Interviewer: The target is a B12-binding domain-containing protein: MKSKIRILIGKPGLDGHDRGAKIVARCLRDAGFEVIYTGLHQTPEMIVNTAIQEDVDAIGLSILSGAHNHLFPEVIRLLKENNAHDIKLFGGGIIPEDEITQLKKLGVAQIFTPGTDTRDIVEWVKNNVG

The starting antibody Fv, numbered sequentially along each chain, is: VH: QVQLQESGPGLVKPSETLSLTCTVSGFPVSFMFPHWVRQAPGKGLEWLGVIFYEDLARYNTPFTSRLTISVDTSKNQFSLKLSSVTAADTAVYYCARIYSRGLSHWGQGTLVTVSS VL: EIVLTQSPDFQSVTPKEKVTITCRASQSVDYRLHWYQQKPDQSPKLLIKHASTLISGIPSRFSGSGSGTDFTLTINSLEAEDAATYYCQQRYSRQWTFGQGTKLEIK

Folding the sequences together gives this model.
């Protein structure tokens, strides 16, 4: 039996702009992955706890508010505290290139910028998660 | 160190409600997903359910009409209520917590006997 | 409901021998299967997560393998302290289930 990759898609922070996250979640589901979409306004604690409870292989964060320098490191810290850093963390949003570099040094596996073809996200998951 | 300890009456009459409390020390209950598991004498383990956030719970299907799991963050406790009990509900009841993808922290267990 | 069936139900074992316990799922649970050890009058102890990953602090004589529907727990050189009941548990579904258990006793 083939492994079914399980992905949590979260939208942390205060803003309710979630169209892109829903499109990515739909595309990942259409590719055959199991996708759990947490909805809006999730704290890092809620995201990590749900990821552990649902036994996901990866967490994808959709961040539009410029809070990526706080939210990604906090999720990484919580994963480590829970001995769950085997869960791959990826994300998307409007993030400056130098900040993407710093986030990858902290342990973010991939960051997708606006305009990324969803097929490239699917392919990345196939090749890097699991 | 995270520790879990079950407490409650060891004897419950048929048709009444079994009520147990799990006291958590060393870790805030608000940062964990509490689970309950039971084991009838001489039998295997049976998962009962989990509570996510204070108002969301997931129960094992046979128990959905009788089981309530709740959290009291002010006392750092969570609880189990199982209504309309019968002798088949006689078991050791464990509270447990996920760490490292599995149920890695367990209480000592408490035997509840359902008898007239 | 995903049913987990363990074999054997019971086995008398000799120290220093290799012991193998199997767990068969009624449908695929992928790799999302855990193994627990329960000694008499004690709470269960997590041994192995995700079929084959040994939990920190568990002796290396324990190992796990398998995926999909067929899983194995192996104790390479049994010690007397390993006399216990062993349970597999799946968390592939949101309705968690345990196997019926395998009891190991020392001859």
């Amino acid at each position: 039996m083939k492994s079914k990759i399980r992905i949590l898609i979260g939208k942390p922070g205060l803003d309710g702009h979630d169209r892109g996250a829903k499109i990515v979640a739909r595309c990942l589901r259409d590719a055959g992955f199991e996708v759990i979409y947490t909805g809006l306004h999730q704290t890092p604690e809620m995201i990590v706890n749900t990821a552990i409870q649902e036994d996901v292989d990866a967490i994808g964060l959709s961040i539009l508010s410029g809070a990526h320098n706080h939210l990604f490191p906090e999720v990484i810290r919580l994963l480590k505290e829970n001995n769950a850093h085997d869960i791959k963390l990826f994300g998307g949003g409007i993030i400056p290139e130098d900040e993407i570099t710093q986030l990858k040094k902290l342990g973010v596996a991939q960051i997708f910028t606006p305009g990324t073809d969803t097929r490239d996200i699917v392919e990345w998951v196939k090749n890097n998660v699991g | 160190q995270v520790q879990l300890q079950e407490s409650g009456p060891g004897l419950v009459k048929p048709s009444e409600t079994l009520s147990l409390t799990c006291t958590v020390s060393g870790f805030p209950v608000s940062f964990m997903f509490p689970h309950w598991v039971r084991q009838a004498p001489g039998k295997g383990l049976e998962w009962l359910g989990v509570i996510f956030y204070e108002d969301l719970a997931r129960y094992n299907t046979p128990f959905t009409s009788r089981l309530t799991i709740s959290v009291d963050t002010s006392k750092n406790q969570f609880s189990l209520k199982l209504s309309s009990v019968t002798a088949a509900d006689t078991a050791v009841y464990y509270c447990a917590r996920i760490y490292s993808r599995g149920l890695s922290h367990w209480g000592q267990g408490t035997l509840v006997t359902v008898s007239s | 409901e995903i049913v987990l069936t363990q074999s054997p139900d019971f086995q008398s074992v000799t120290p220093k021998e290799k012991v193998t316990i199997t767990c068969r799922a009624s449908q695929s649970v992928d790799y999302r299967l855990h193994w627990y050890q329960q000694k008499p009058d004690q709470s269960p102890k997590l041994l192995i997560k995700h079929a084959s990953t040994l939990i920190s602090g568990i002796p290396s004589r324990f190992s796990g393998s398998g995926s999909g529907t067929d899983f194995t727990l192996t104790i390479n050189s049994l010690e007397a302290e390993d006399a216990a009941t062993y349970y597999c548990q799946q968390r592939y579904s949101r309705q968690w289930t345990f196997g019926q258990g395998t009891k190991l006793e020392i001859k």

Designer: Every structure and binding effect here is inferred by computation rather than observed.

Interviewer: Light-chain D30 rests against target S3 and hydrogen-bonds to the backbone of target K4. Does D30Q leave binding unchanged?

Designer: Yes, predicted binding is about the same, so the parent, our best design so far, stays. Glutamine still touches S3 but loses the hydrogen bond, which suggests that bond contributes little.

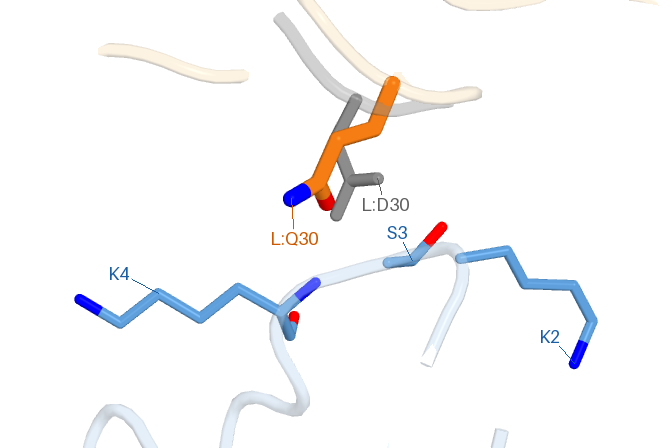
Light-chain D30Q, with the old side chain in gray, the new one in orange, and target K2, S3 and K4 in blue. These views use one predicted model apiece and draw its polar contacts as dashes; some don't hold up in repeat predictions, and the text doesn't count them.

Interviewer: Light-chain R32 forms salt bridges with target D55 and D57 and bonds to the D55 backbone, but lies against the target's positively charged R6. Does R32Y hurt binding?

Designer: Yes, it is predicted to hurt, so arginine stays. Tyrosine contacts target R6 and D55 and hydrogen-bonds to D57 and the K4 and R6 backbones. Those neutral contacts, even with the repulsion relieved, probably cannot replace the salt bridges.

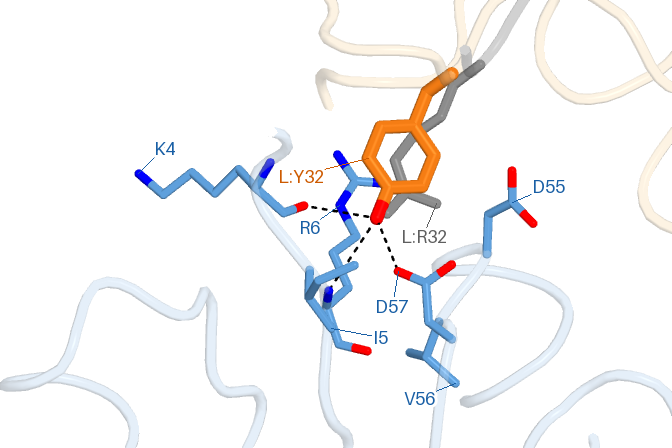
Light-chain R32Y with target K4, R6, D55 and D57.

Interviewer: Heavy-chain R101 pairs with target D55 and D86, bonds to the V56 backbone and leans on I87. What happens if we go with R101K?

Designer: Nothing really; modelled binding is roughly unchanged, and the parent stands. Lysine makes the same contacts, so this acidic site seems to accept either positive side chain.

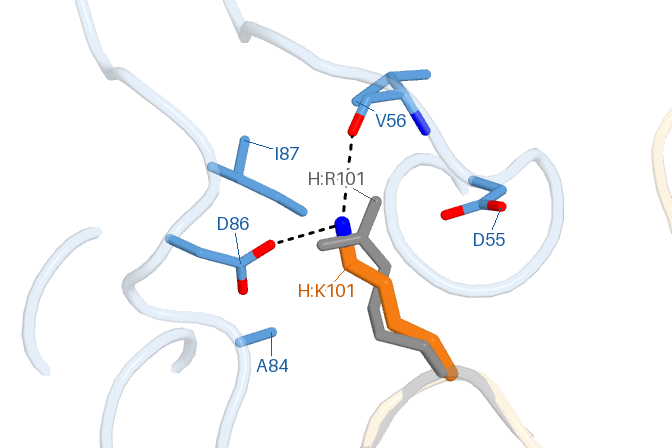
Heavy-chain R101K among target D55, V56, D86 and I87.

Interviewer: Light-chain Y31 hydrogen-bonds to target D57. Were the binder to carry Y31R, how would it fare against the parent?

Designer: It is predicted to be on par, and is not carried forward. Arginine finds no lasting contact with the target, even with acidic D57 nearby. The tyrosine's bond looks dispensable.

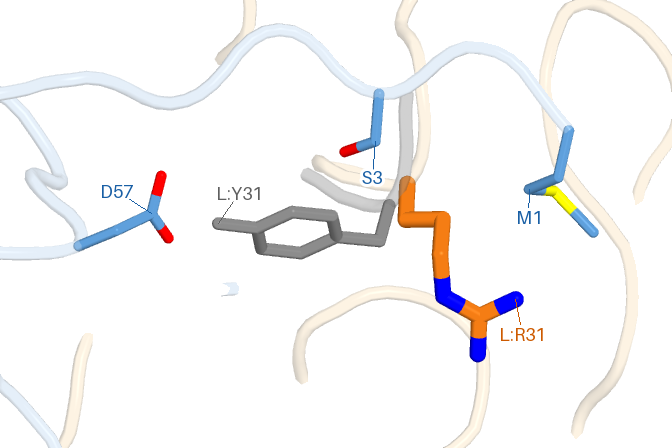
Light-chain Y31R with target M1, S3 and D57.

Interviewer: Heavy-chain Y99, in the third binding loop, lies against target N82 and N83. Does Y99H leave binding unchanged?

Designer: Yes, as far as the prediction goes, and tyrosine stays. Histidine keeps those contacts and adds a hydrogen bond to the backbone of target E81. Its smaller ring appears to cover this surface adequately.

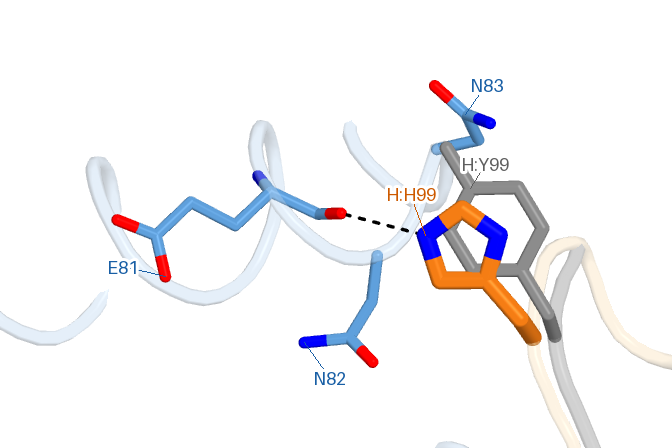
Heavy-chain Y99H beside target E81, N82 and N83.

Interviewer: Heavy-chain F52, in the second loop, presses against target Q53. Does F52I hurt binding?

Designer: No, it is predicted to help, and this candidate becomes the parent. Isoleucine still touches Q53, while new contacts appear elsewhere: heavy-chain F31 with target L78, heavy-chain R97 with target N82, and heavy-chain R101 with target A84. The smaller side chain may let the neighbouring loops settle closer.

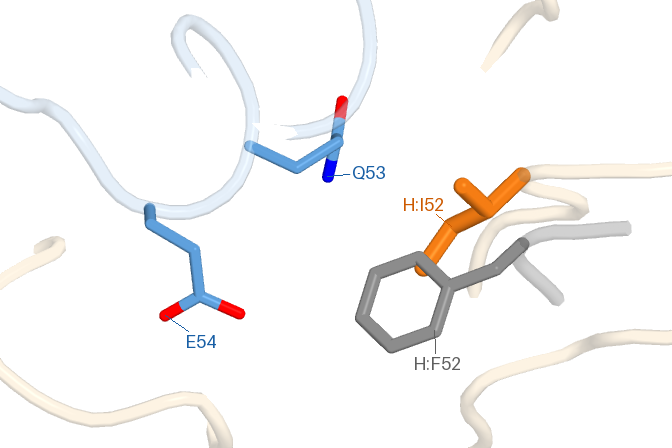
Heavy-chain F52I with target Q53 and E54.

Interviewer: In this parent, heavy-chain Y99 touches target E81, N82 and N83. What happens to binding with Y99Q?

Designer: Computed binding gets weaker, so the mutation is dropped. Glutamine bonds to the E81 backbone and touches N82, but both it and heavy-chain S100 lose their packing against target N83. Histidine made the same bond and held level in the earlier parent, so a ring covering N83 may be what matters.

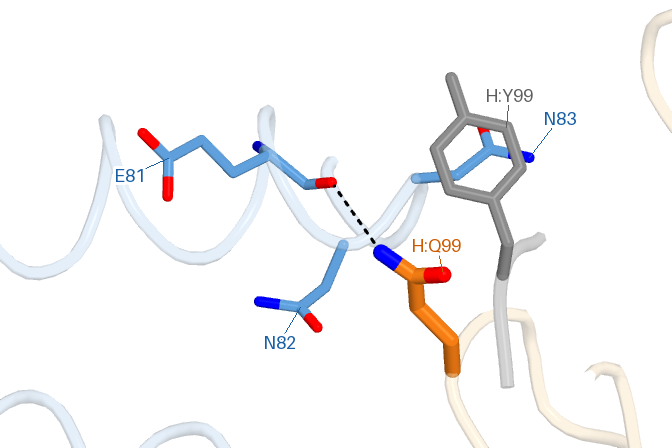
Heavy-chain Y99Q beside target E81, N82 and N83.

Interviewer: Heavy-chain R58 forms a salt bridge with target E54. How would a candidate carrying R58Y compare with the parent?

Designer: Likely better, by the prediction, and R58Y joins F52I in the parent. Tyrosine hydrogen-bonds to E54 instead. That swap alone doesn't explain the gain, though light-chain R94 already pairs with E54, and a neutral partner may avoid crowding positive charges there.

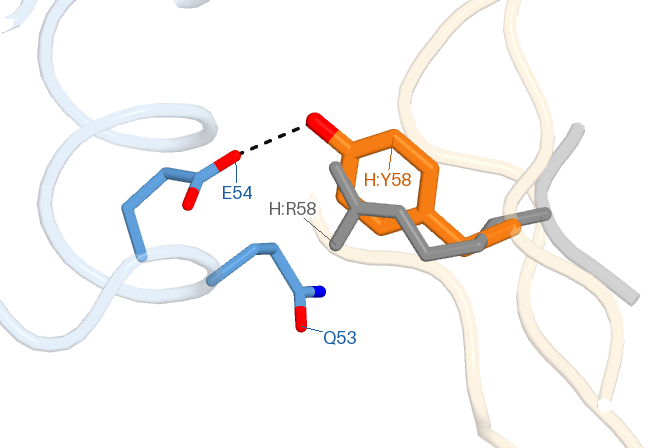
Heavy-chain R58Y with target Q53 and E54.

Interviewer: Heavy-chain M32, in the first loop, sits against N49, I52 and Q53 on a target helix. Does M32L leave binding unchanged?

Designer: Yes, expected binding is about level, so methionine remains. Leucine covers the same residues, reaches target N82 and bonds through its backbone to N49. Either hydrophobic side chain seems to fill the space.

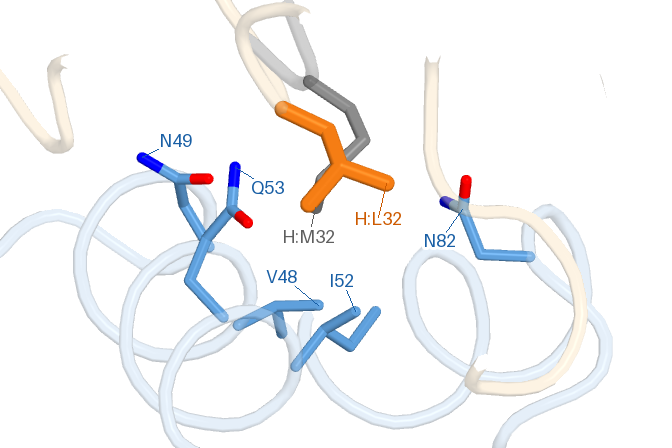
Heavy-chain M32L among target N49, I52, Q53 and N82.

Interviewer: Next door, heavy-chain F31 contacts target E45 and L78. Does F31L hurt?

Designer: No, predicted binding is essentially unchanged, and the parent is kept. Leucine touches the same target residues, suggesting that this packing doesn't require an aromatic ring.

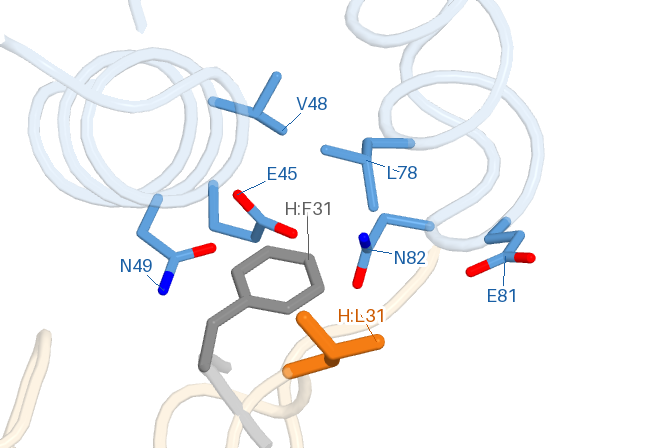
Heavy-chain F31L with target E45, L78 and their neighbours.

Interviewer: Light-chain R94, in that chain's third loop, makes a salt bridge with target E54. What happens if we go with R94Y?

Designer: Binding weakens in the prediction, so arginine is retained. Tyrosine only grazes target Q53, and losing the charge pair with E54 is the likely cost.

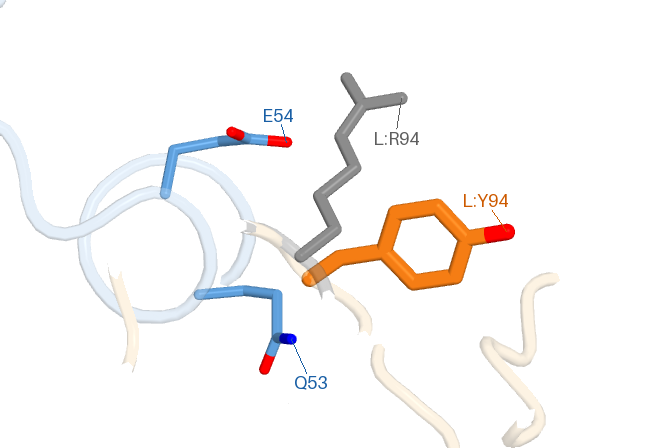
Light-chain R94Y beside target Q53 and E54.

Interviewer: Heavy-chain I98 nestles against the target's I52. Were the binder to carry I98S, how would it fare?

Designer: It is expected to do worse than the parent, which stays. Serine scarcely reaches target I52 and N82, and heavy-chain S100 and R101 lose packing against target N83 and A84, respectively. A small polar residue probably gives up a hydrophobic contact that also steadies the loop.

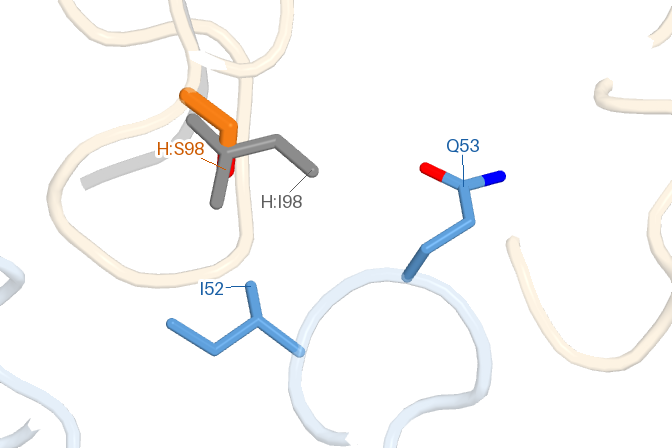
Heavy-chain I98S with target I52 and Q53.

Interviewer: Back at light-chain R94, with its salt bridge to target E54, does R94L leave binding unchanged?

Designer: No, predicted binding drops sharply, and the mutation is set aside. Leucine touches target Q53 and E54 but cannot pair with a charge. Heavy-chain H35 and I52 also lose their hold on Q53, and heavy-chain Y58 its bond to E54. Both replacements point to the salt bridge mattering, and this wider disruption may explain leucine's larger cost.

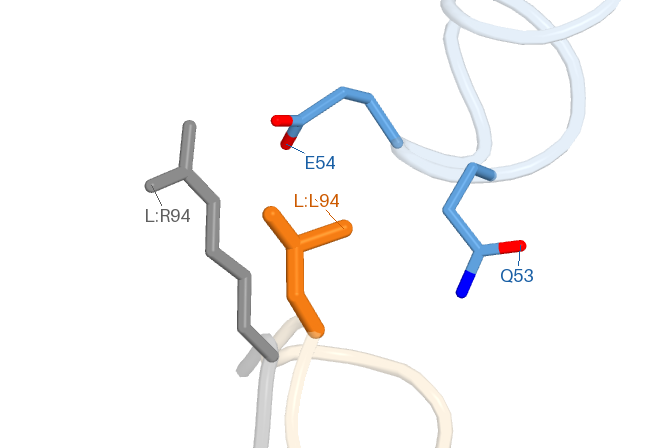
Light-chain R94L beside target Q53 and E54.

Interviewer: Heavy-chain F31 still lies against target E45 and L78. Does F31R hurt binding?

Designer: No, it helps in the prediction, and this candidate is the new parent. Arginine gives up E45, keeps L78 and forms a salt bridge with target E81, which heavy-chain F27 now touches too. Since leucine made no difference here, the added charge pair plausibly supplies the gain, despite the target's positive R77 nearby.

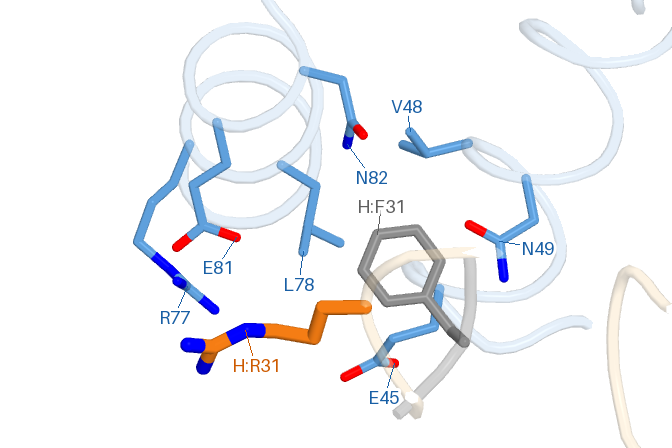
Heavy-chain F31R among target E45, R77, L78 and E81.

Interviewer: Light-chain Y31 still hydrogen-bonds to target D57. What happens with Y31R in this parent?

Designer: Very little; computed binding is roughly the same, and tyrosine stays. Arginine loses the bond and merely brushes target S3. As before, it forms no salt bridge, which may be why the extra charge brings nothing.

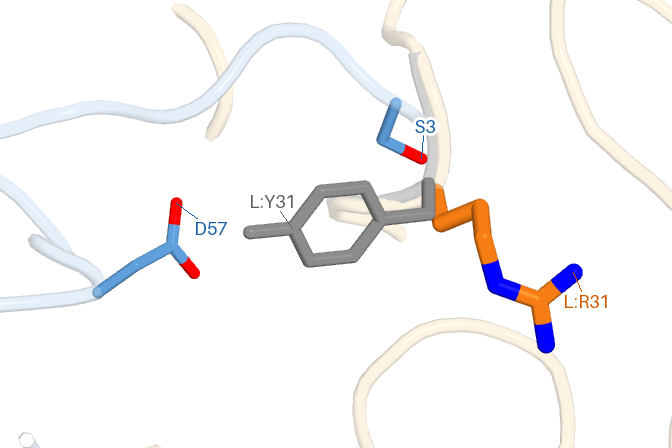
Light-chain Y31R with target S3 and D57.

Interviewer: And were light-chain Y31T to replace that same partner of target D57, how would the candidate fare?

Designer: On par with the parent, as modelled, so it isn't adopted. Threonine also loses the bond and only skims target S3. With such different side chains faring alike, this position probably contributes little.

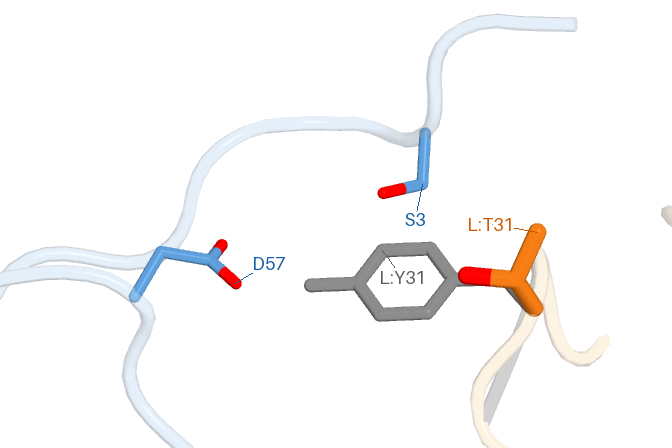
Light-chain Y31T with target S3 and D57.

Interviewer: Which candidate ranks best overall?

Designer: The one carrying heavy-chain F31R+F52I+R58Y. It is predicted to bind far better than the start, and its interface is modelled with confidence. Its sequence is: VH: QVQLQESGPGLVKPSETLSLTCTVSGFPVSRMFPHWVRQAPGKGLEWLGVIIYEDLAYYNTPFTSRLTISVDTSKNQFSLKLSSVTAADTAVYYCARIYSRGLSHWGQGTLVTVSS VL: EIVLTQSPDFQSVTPKEKVTITCRASQSVDYRLHWYQQKPDQSPKLLIKHASTLISGIPSRFSGSGSGTDFTLTINSLEAEDAATYYCQQRYSRQWTFGQGTKLEIK

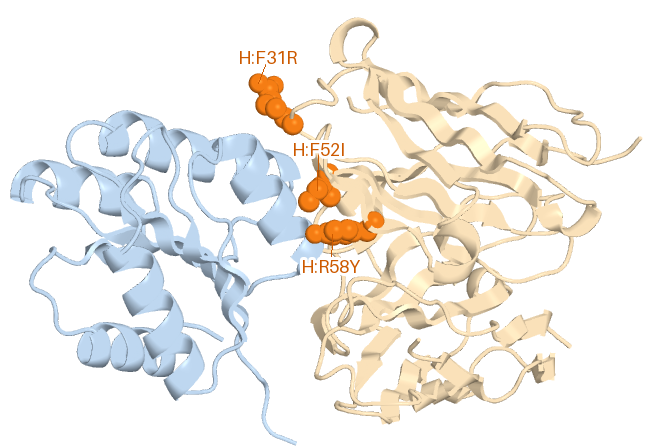
The whole final complex, with the target in pale blue, the binder in pale orange and the side chains that differ from the start as orange spheres.

Interviewer: What does this target want from a binder?

Designer: The predictions favor positive side chains that reach its acidic residues: light-chain R94 at target E54, light-chain R32 at target D55 and D57, and heavy-chain R31 at target E81. At heavy-chain 101, either arginine or lysine serves target D55 and D86. More charge isn't always preferred, since heavy-chain 58 does better with tyrosine hydrogen-bonding to target E54.

Against the target helix bearing I52 and Q53, they favor hydrophobic side chains of suitable size: isoleucine over phenylalanine at heavy-chain 52, isoleucine over serine at heavy-chain 98, and either methionine or leucine at heavy-chain 32. Heavy-chain 99 suits a ring, tyrosine or histidine, across target N82 and N83. Light-chain 30 and 31 tolerate the substitutions tried.

They disfavor trading the light-chain salt bridges at 32 and 94 for neutral contacts, or giving up packing at heavy-chain 98 and 99. Where new hydrogen bonds accompany those losses, they don't rescue predicted binding.